Biochemist: The target is a chagasin-domain protein of the I42 proteinase inhibitor family. Its sequence is: MSFYNDPEIPIKVILGQTFTISLESIPSTGYTWEANYDSTVIELLKPQRFVPNTSAVGGSGLELFDFQTKQHGKTQIKMKMQREWEETPKEVKIFEVHIE

Our starting antibody Fv, numbered sequentially along each chain, is: VH: QVQLQQSDAELVKPGASVKISCKASGYTFTDYAMHWAKQKPEQGLEWIGYIVAEFDLTKYNEKFKGKATLTADKSSSTAYMQLNSLTSEDSAVYFCKREGLDHWGQGTTLTVSS VL: DIQMTQSPASLSVSVGETVTITCRASENILNMLAWYQQKQGKSPQLLVYAASSLADGVPSRFSGSGSGTQYSLKINSLQSEDFGSYYCQHSRKDPRTFGGGTRLEIK

Predicted complex (target, then binder):
């Protein structure tokens, strides 16, 4: 399973393949990552996971988003760091996905 | 094909402001971050920051807060960087770069002449 | 900020030689490192991304390696068109900093 954390790098996968987006967060701040994607093209396999940084102070860690591809083509996953009740993101990372 | 066309070179006096443009084509402008970088002669590249036009979301390298202001015009698919209170230290080539692999503008040379 | 220490600052070599340029990061950058080539008066051009992935159209004589804090760009059998400047850049976190650059000159 391939991990992706850099929007500079296109995610190149084949139909039916899974992949993971991995992003840092500090949930104690109230900000977490949310994925926006075309659910007809890709599917989030399970709720995002949080893996605490065992050496970190302040509760930082990685949020992991596992996806599976459903259709050929080019699509995007927009990752927005925001508070659950807010529409305005603090940070945005947009991943380009190419599905062969 | 992704293309980033920057505005022409500028010759300006100290204390002035300048606004450099980066017109994007060949992709959906609001779907990618636009980055800016500075390169002085004989020095390396410095990352200035980025803008995500969809949300008018900016991030800055701390060194450039107060010096640079990033904006975007979604209707013309153009990103802008304004540089204020110019000094000779601001003389450089400035690049825009789209998030993703290897999508650079051609650079805009700024000369601040006392 | 993550500091990138690039060496050497300049290098004079002959066509056909093998060149290695290194970048050390002040902390682990998880292979989030790119190498750029820049010709005088031009924008940077991507050679390697993700520490070891060769960008499209880049000759196979270029290769990237490394992990953690230590990374290298290798140019096998140097060609005359390889003269120019080389920069590493991390994208691990903001600000995305560049190495100081390596000027590669043909002897």
């Amino acid at each position: 399973m391939s991990f992706y954390n850099d929007p500079e790098i296109p995610i190149k996968v084949i139909l039916g393949q899974t992949f993971t987006i991995s992003l840092e967060s500090i949930p104690s701040t109230g900000y977490t990552w949310e994925a926006n994607y075309d659910s007809t093209v890709i599917e989030l396999l399970k709720p995002q996971r949080f893996v605490p940084n065992t050496s970190a102070v302040g509760g930082s860690g990685l949020e992991l988003f596992d996806f599976q591809t459903k259709q050929h083509g080019k699509t995007q996953i927009k990752m927005k760091m925001q508070r659950e009740w807010e529409e305005t993101p603090k940070e945005v990372k947009i991943f380009e996905v190419h599905i062969e | 094909q992704v293309q980033l066309q920057q505005s022409d070179a500028e010759l300006v006096k100290p204390g002035a402001s300048v606004k450099i443009s980066c017109k994007a084509s060949g992709y959906t402008f609001t779907d990618y971050a636009m980055h800016w970088a500075k390169q002085k002669p004989e020095q390396g590249l410095e990352w200035i920051g980025y803008i995500v036009a969809e949300f008018d979301l900016t991030k800055y390298n701390e060194k450039f807060k107060g010096k640079a202001t990033l904006t975007a015009d979604k209707s013309s698919s153009t990103a802008y960087m304004q540089l204020n209170s110019l000094t000779s230290e601001d003389s450089a080539v400035y690049f825009c770069k789209r998030e993703g692999l290897d999508h650079w503008g051609q650079g805009t040379t700024l000369t601040v002449s006392s | 900020d993550i500091q990138m220490t690039q060496s050497p600052a300049s290098l004079s070599v002959s066509v056909g030689e093998t060149v290695t340029i290194t970048c050390r990061a002040s902390e682990n950058i998880l292979n989030m490192l790119a190498w750029y080539q820049q010709k005088q008066g031009k924008s940077p051009q991507l050679l390697v991304y993700a520490a070891s992935s060769l960008a499209d159209g880049v000759p196979s004589r270029f290769s990237g390696s490394g992990s953690g804090t230590q990374y290298s760009l290798k140019i096998n059998s140097l060609q005359s068109e390889d003269f120019g400047s080389y920069y590493c850049q991390h994208s691990r976190k903001d600000p995305r900093t560049f190495g100081g650059g390596t000027r590669l000159e043909i002897k």

Where is the site?

Structural biologist: It spans an acidic N-terminal loop, N5 to P10, and strands bearing K78, K80, V92 and E96. Binder residues take a VH or VL label; unlabelled ones are the target's. Every structure and outcome here is a prediction, with no measured affinity behind it.

Biochemist: What do VH K97→I and VH G100→Y do in CDR-H3?

Structural biologist: Computed binding goes down sharply. In the parent, VH K97 forms a salt bridge with E8, which the VH G100 backbone also hydrogen-bonds. The variant has no reliable pose, so lost charge and added bulk both remain possible causes.

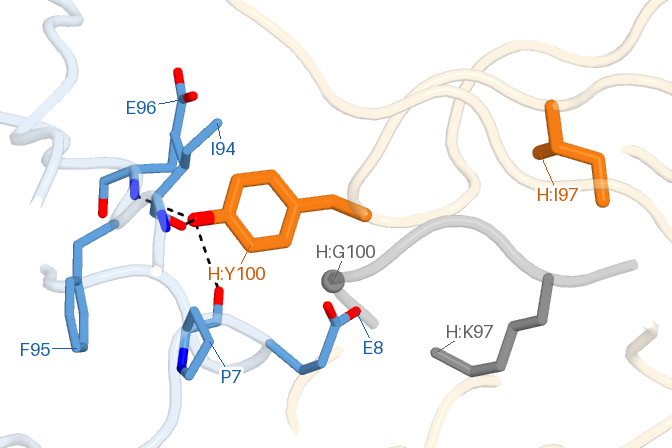
VH K97→I and VH G100→Y near E8 and E96, with old side chains gray, new ones orange and target residues blue. Each close-up shows one of several predicted models, with close polar atoms joined by dashes; a bond that most other predictions lack is treated as absent in the text.

Biochemist: And VL Y49→V with VL R96→M?

Structural biologist: The modelled interface deteriorates badly. Framework residue VL Y49 lies against I9 in the parent, and VL R96 in CDR-L3 pairs with E8. Methionine cannot supply that charge, but the variant cannot be placed with confidence, and neither substitution is isolated.

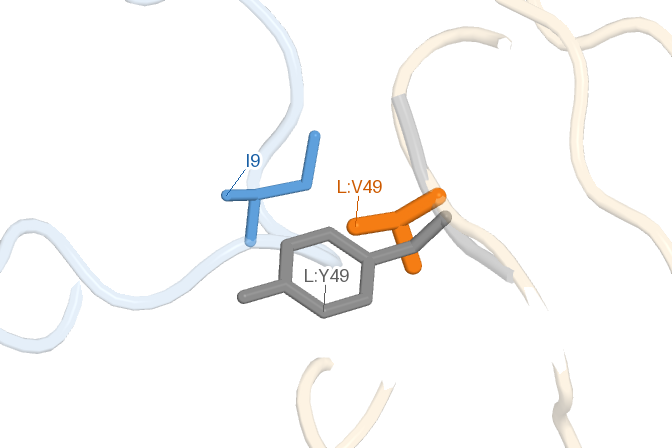
VL Y49→V beside I9, overlaid on the parent's pose.

Biochemist: What about VH G100→Q with VL Y49→E?

Structural biologist: The pair is predicted to be neutral. Glutamine keeps the backbone bond to E8, rests against P7 and E8, and hydrogen-bonds the P7 backbone. Glutamate leaves I9 and only grazes E8. Bonds from VH Y32 to Q76, VH R98 to E96 and VH L101 to E8 disappear, so gains may offset losses.

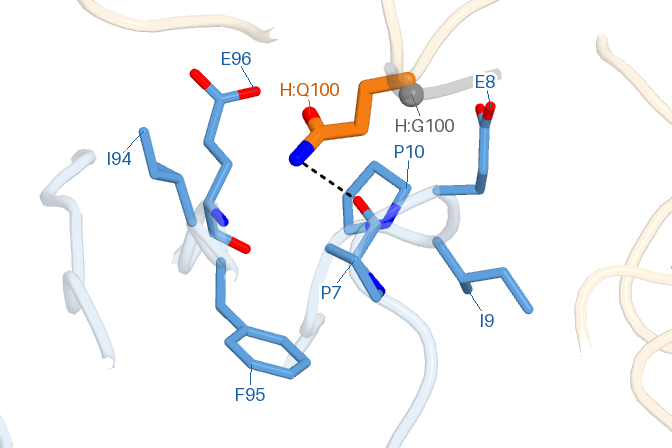
VH G100→Q near P7, E8 and E96.

Biochemist: VL S91→D, in CDR-L3?

Structural biologist: It is predicted to be strongly deleterious. Serine hydrogen-bonds D6, whereas the variant yields no trustworthy pose. A carboxylate here would probably repel D6 and nearby E8.

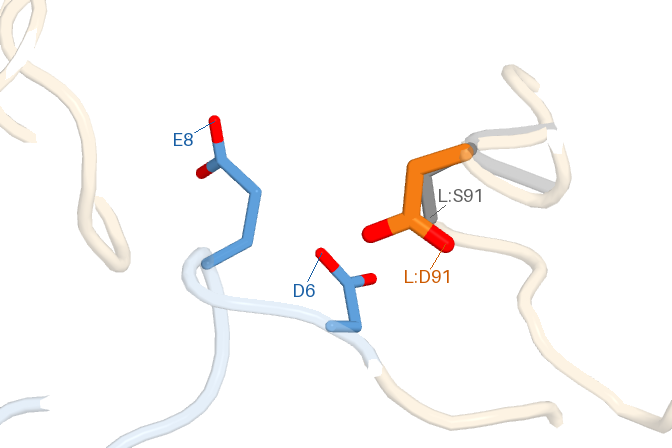
VL S91→D near D6 and E8, overlaid on the parent's pose.

Biochemist: How does VH G100→R fare?

Structural biologist: It is predicted to bind more weakly. Arginine gains a salt bridge with E96 while VH R98 loses its own. The backbone bonds from VH positions 100 and 101 to E8 also go, as does the VH Y32 bond to Q76. A new contact between VL A50 and I9 apparently cannot compensate.

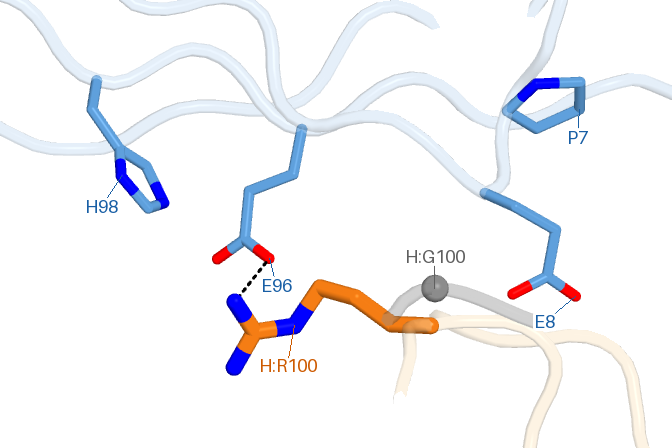
VH G100→R near E8 and E96.

Biochemist: Take VH E54→D with VH L101→F.

Structural biologist: Computed binding is about unchanged. Aspartate in CDR-H2 preserves the salt bridge with K78. Phenylalanine keeps leucine's backbone bond to E8 and its contact with P10, and adds I9.

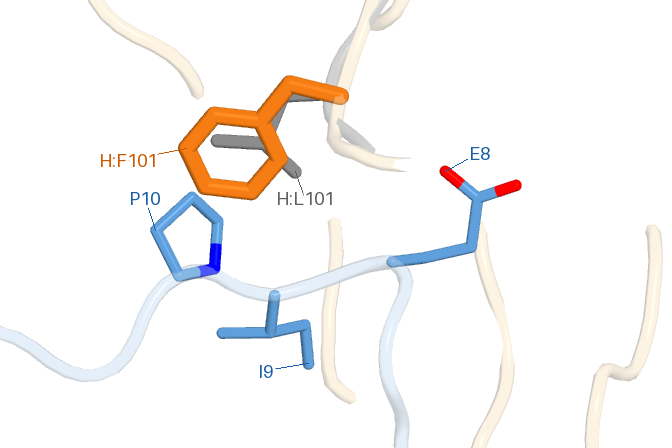
VH L101→F beside E8, I9 and P10.

Biochemist: And VH E54→D alone?

Structural biologist: The modelled interface improves, and this becomes the parent. The K78 bridge persists, while VH K59 gains a hydrogen bond to the K90 backbone and VH L57 leaves K90. The shorter acid may let the loop settle differently. Phenylalanine seemingly cancelled this benefit in the previous variant.

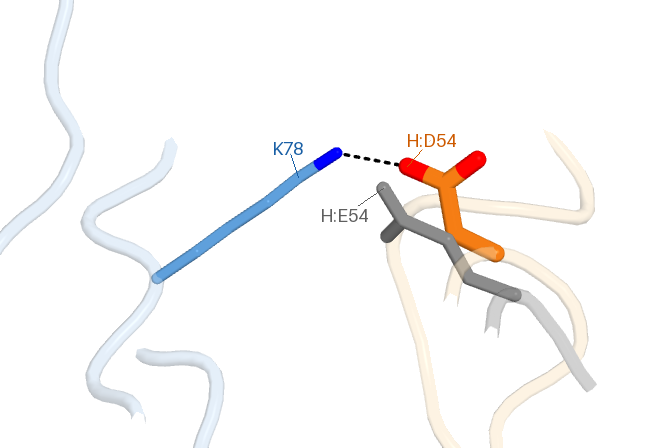
VH E54→D beside K78.

Biochemist: What about nearby VH D56→N?

Structural biologist: Removing that charge is predicted to be neutral. Neither side chain makes a lasting contact with the target.

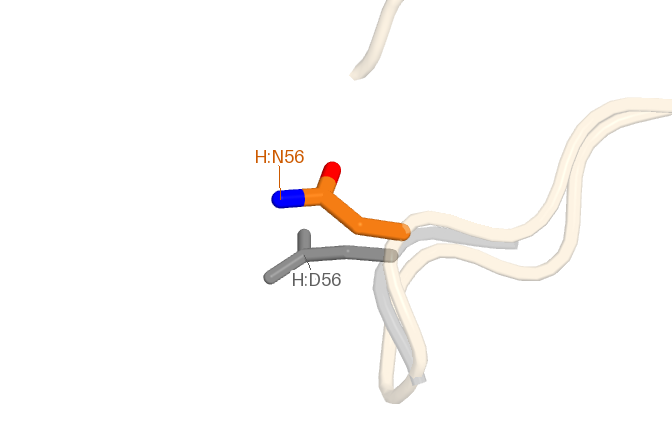
VH D56→N, with no target residue close enough to draw.

Biochemist: VH G100→L?

Structural biologist: This variant is predicted to bind more tightly and is carried forward. Leucine retains the backbone bond to E8 and adds contact with I9, P10 and E96. VL A50 also meets I9, though VH R98 loses its E96 bridge. I infer that a moderate hydrophobic side chain fills space glycine left empty without dislodging the backbone.

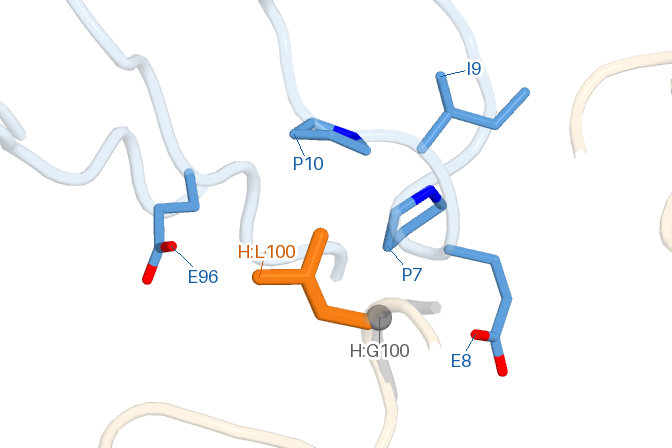
VH G100→L among E8, I9, P10 and E96.

Biochemist: What happens with VH Y32→D and VH F55→Y?

Structural biologist: Computed binding goes down steeply. VH Y32 in CDR-H1 hydrogen-bonds Q76 and E96; aspartate loses both and merely brushes I94. In CDR-H2, tyrosine keeps phenylalanine's contacts with P89 and V92 but loses K80. The pose shifts, and VH D54 parts from K78. An acid near E96 is a plausible cause, though either substitution could contribute.

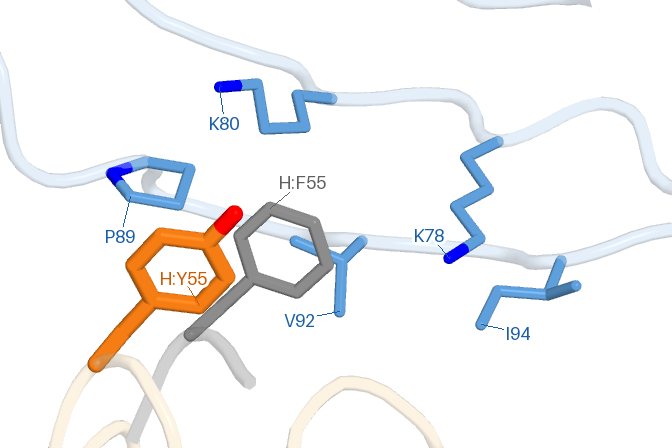
VH F55→Y near K80, P89 and V92.

Biochemist: And VH Y32→W?

Structural biologist: It is predicted to be deleterious. Tryptophan lies against I94 and E96 but lacks tyrosine's hydrogen bonds, suggesting that the hydroxyl matters more than extra aromatic surface.

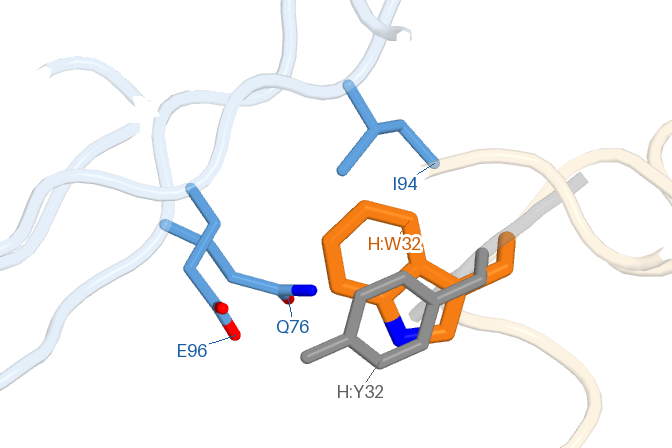
VH Y32→W near Q76, I94 and E96.

Biochemist: How about VH L101→F by itself?

Structural biologist: The modelled interface deteriorates. The ring touches P10 and H98, but leucine's backbone bonding to E8 is gone. That bond survived the earlier pairing, so the cause is uncertain; the ring may simply fit less well.

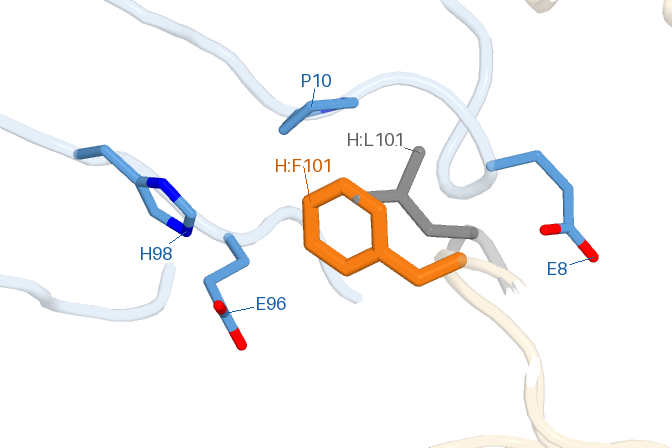
VH L101→F near E8, P10 and H98.

Biochemist: VH F55→W?

Structural biologist: Computed binding holds roughly steady. Tryptophan covers K80, P89 and V92 just as phenylalanine does, and VH L57 regains K90. The patch seems to accept a larger ring without rewarding it.

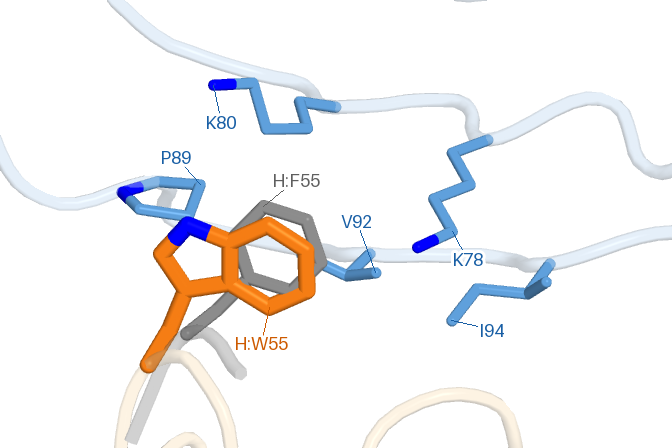
VH F55→W against K80, P89 and V92.

Biochemist: What do VL M32→S and VL S91→T do?

Structural biologist: Together they are predicted to be beneficial, giving a new parent. In CDR-L1, serine trades methionine's contact with N5 and D6 for a hydrogen bond to D6. Threonine keeps its position's D6 bond and adds contact with E8, while VL Y49 leaves I9. Hydroxyls suit a carboxylate, but the credit cannot be divided.

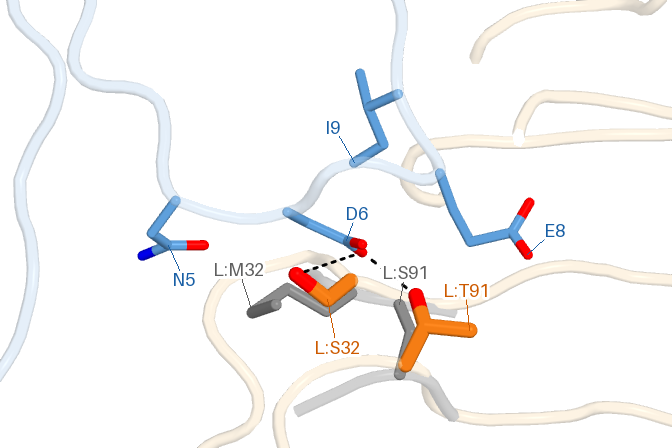
VL M32→S and VL S91→T near N5, D6 and E8.

Biochemist: Then VL T91→N?

Structural biologist: Computed binding goes down. Asparagine still hydrogen-bonds D6 but loses contact with E8. Renewed contacts from VL Y49 to I9 and VL R96 to E8 do not make up the difference, so threonine's compact, branched shape may fit better.

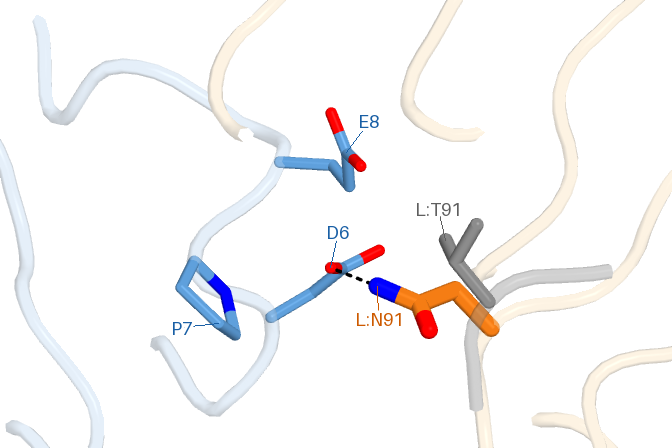
VL T91→N beside D6 and E8.

Biochemist: VH T30→H with VL S32→N?

Structural biologist: The variant is predicted to bind more weakly. VH T30 in CDR-H1 skims K78 and I94, and histidine skims only I94. Asparagine hydrogen-bonds N5 instead of D6. Giving up a charged partner could be the cost, though the effects are not separated.

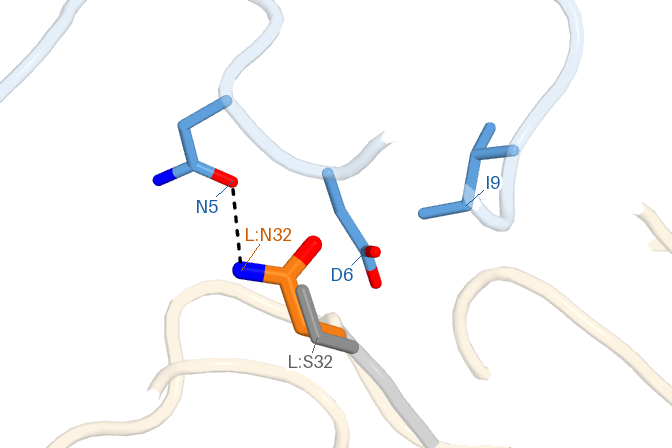
VL S32→N near N5 and D6.

Biochemist: And VH D54→E with VL L30→D?

Structural biologist: The combination is predicted to be neutral. Glutamate maintains the K78 bridge, and aspartate in CDR-L1 drops leucine's faint contact with N5. The contacts do not explain why undoing an earlier gain has so little effect.

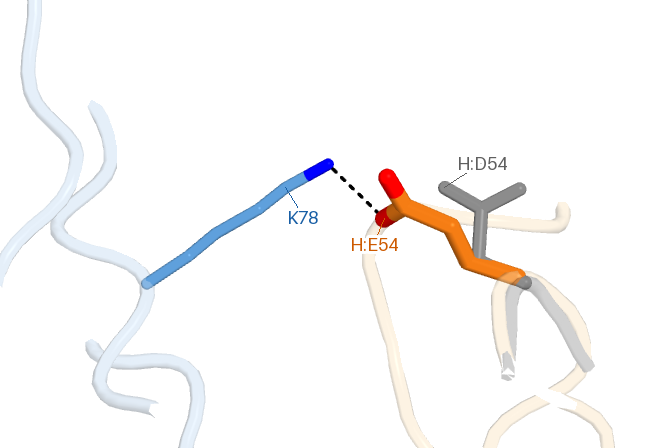
VH D54→E beside K78.

Biochemist: Which design comes out best?

Structural biologist: The one combining VH E54→D, VH G100→L, VL M32→S and VL S91→T. It has a confident modelled interface and is predicted to bind far more tightly than the start. Its sequence is: VH: QVQLQQSDAELVKPGASVKISCKASGYTFTDYAMHWAKQKPEQGLEWIGYIVADFDLTKYNEKFKGKATLTADKSSSTAYMQLNSLTSEDSAVYFCKRELLDHWGQGTTLTVSS VL: DIQMTQSPASLSVSVGETVTITCRASENILNSLAWYQQKQGKSPQLLVYAASSLADGVPSRFSGSGSGTQYSLKINSLQSEDFGSYYCQHTRKDPRTFGGGTRLEIK

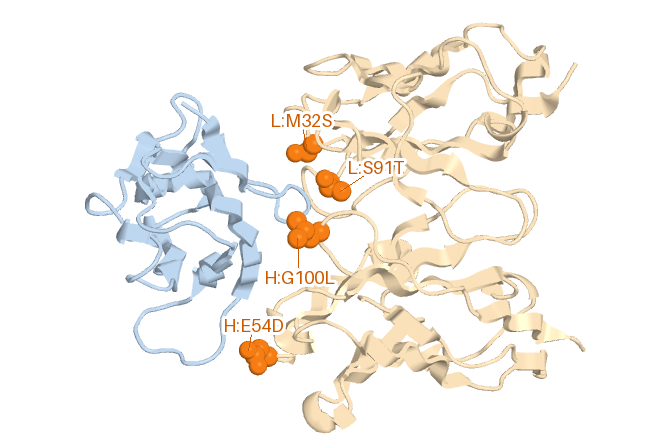
The final complex, with the target pale blue, the binder pale orange and side chains that differ from the start as orange spheres.

Biochemist: So what does this target want from a binder?

Structural biologist: At the acidic loop, the predictions favor small hydroxyl side chains at VL 32 and VL 91 for D6, and leucines at VH 100 and VH 101, with their backbones bonded to E8 and their side chains against P10. VH K97 supplies a positive charge for E8, and VL R92, which was never varied, does so for E24. On the strands, they favor tyrosine at VH 32 for E96, acids at VH 31 and VH 54 for K78, and phenylalanine or tryptophan at VH 55 over K80, P89 and V92.

They argue against aspartate or asparagine at VL 91, arginine at VH 100, phenylalanine at VH 101 and replacing VH Y32. Removing VH K97 or VL R96 also looks risky, though each appears only in a paired substitution.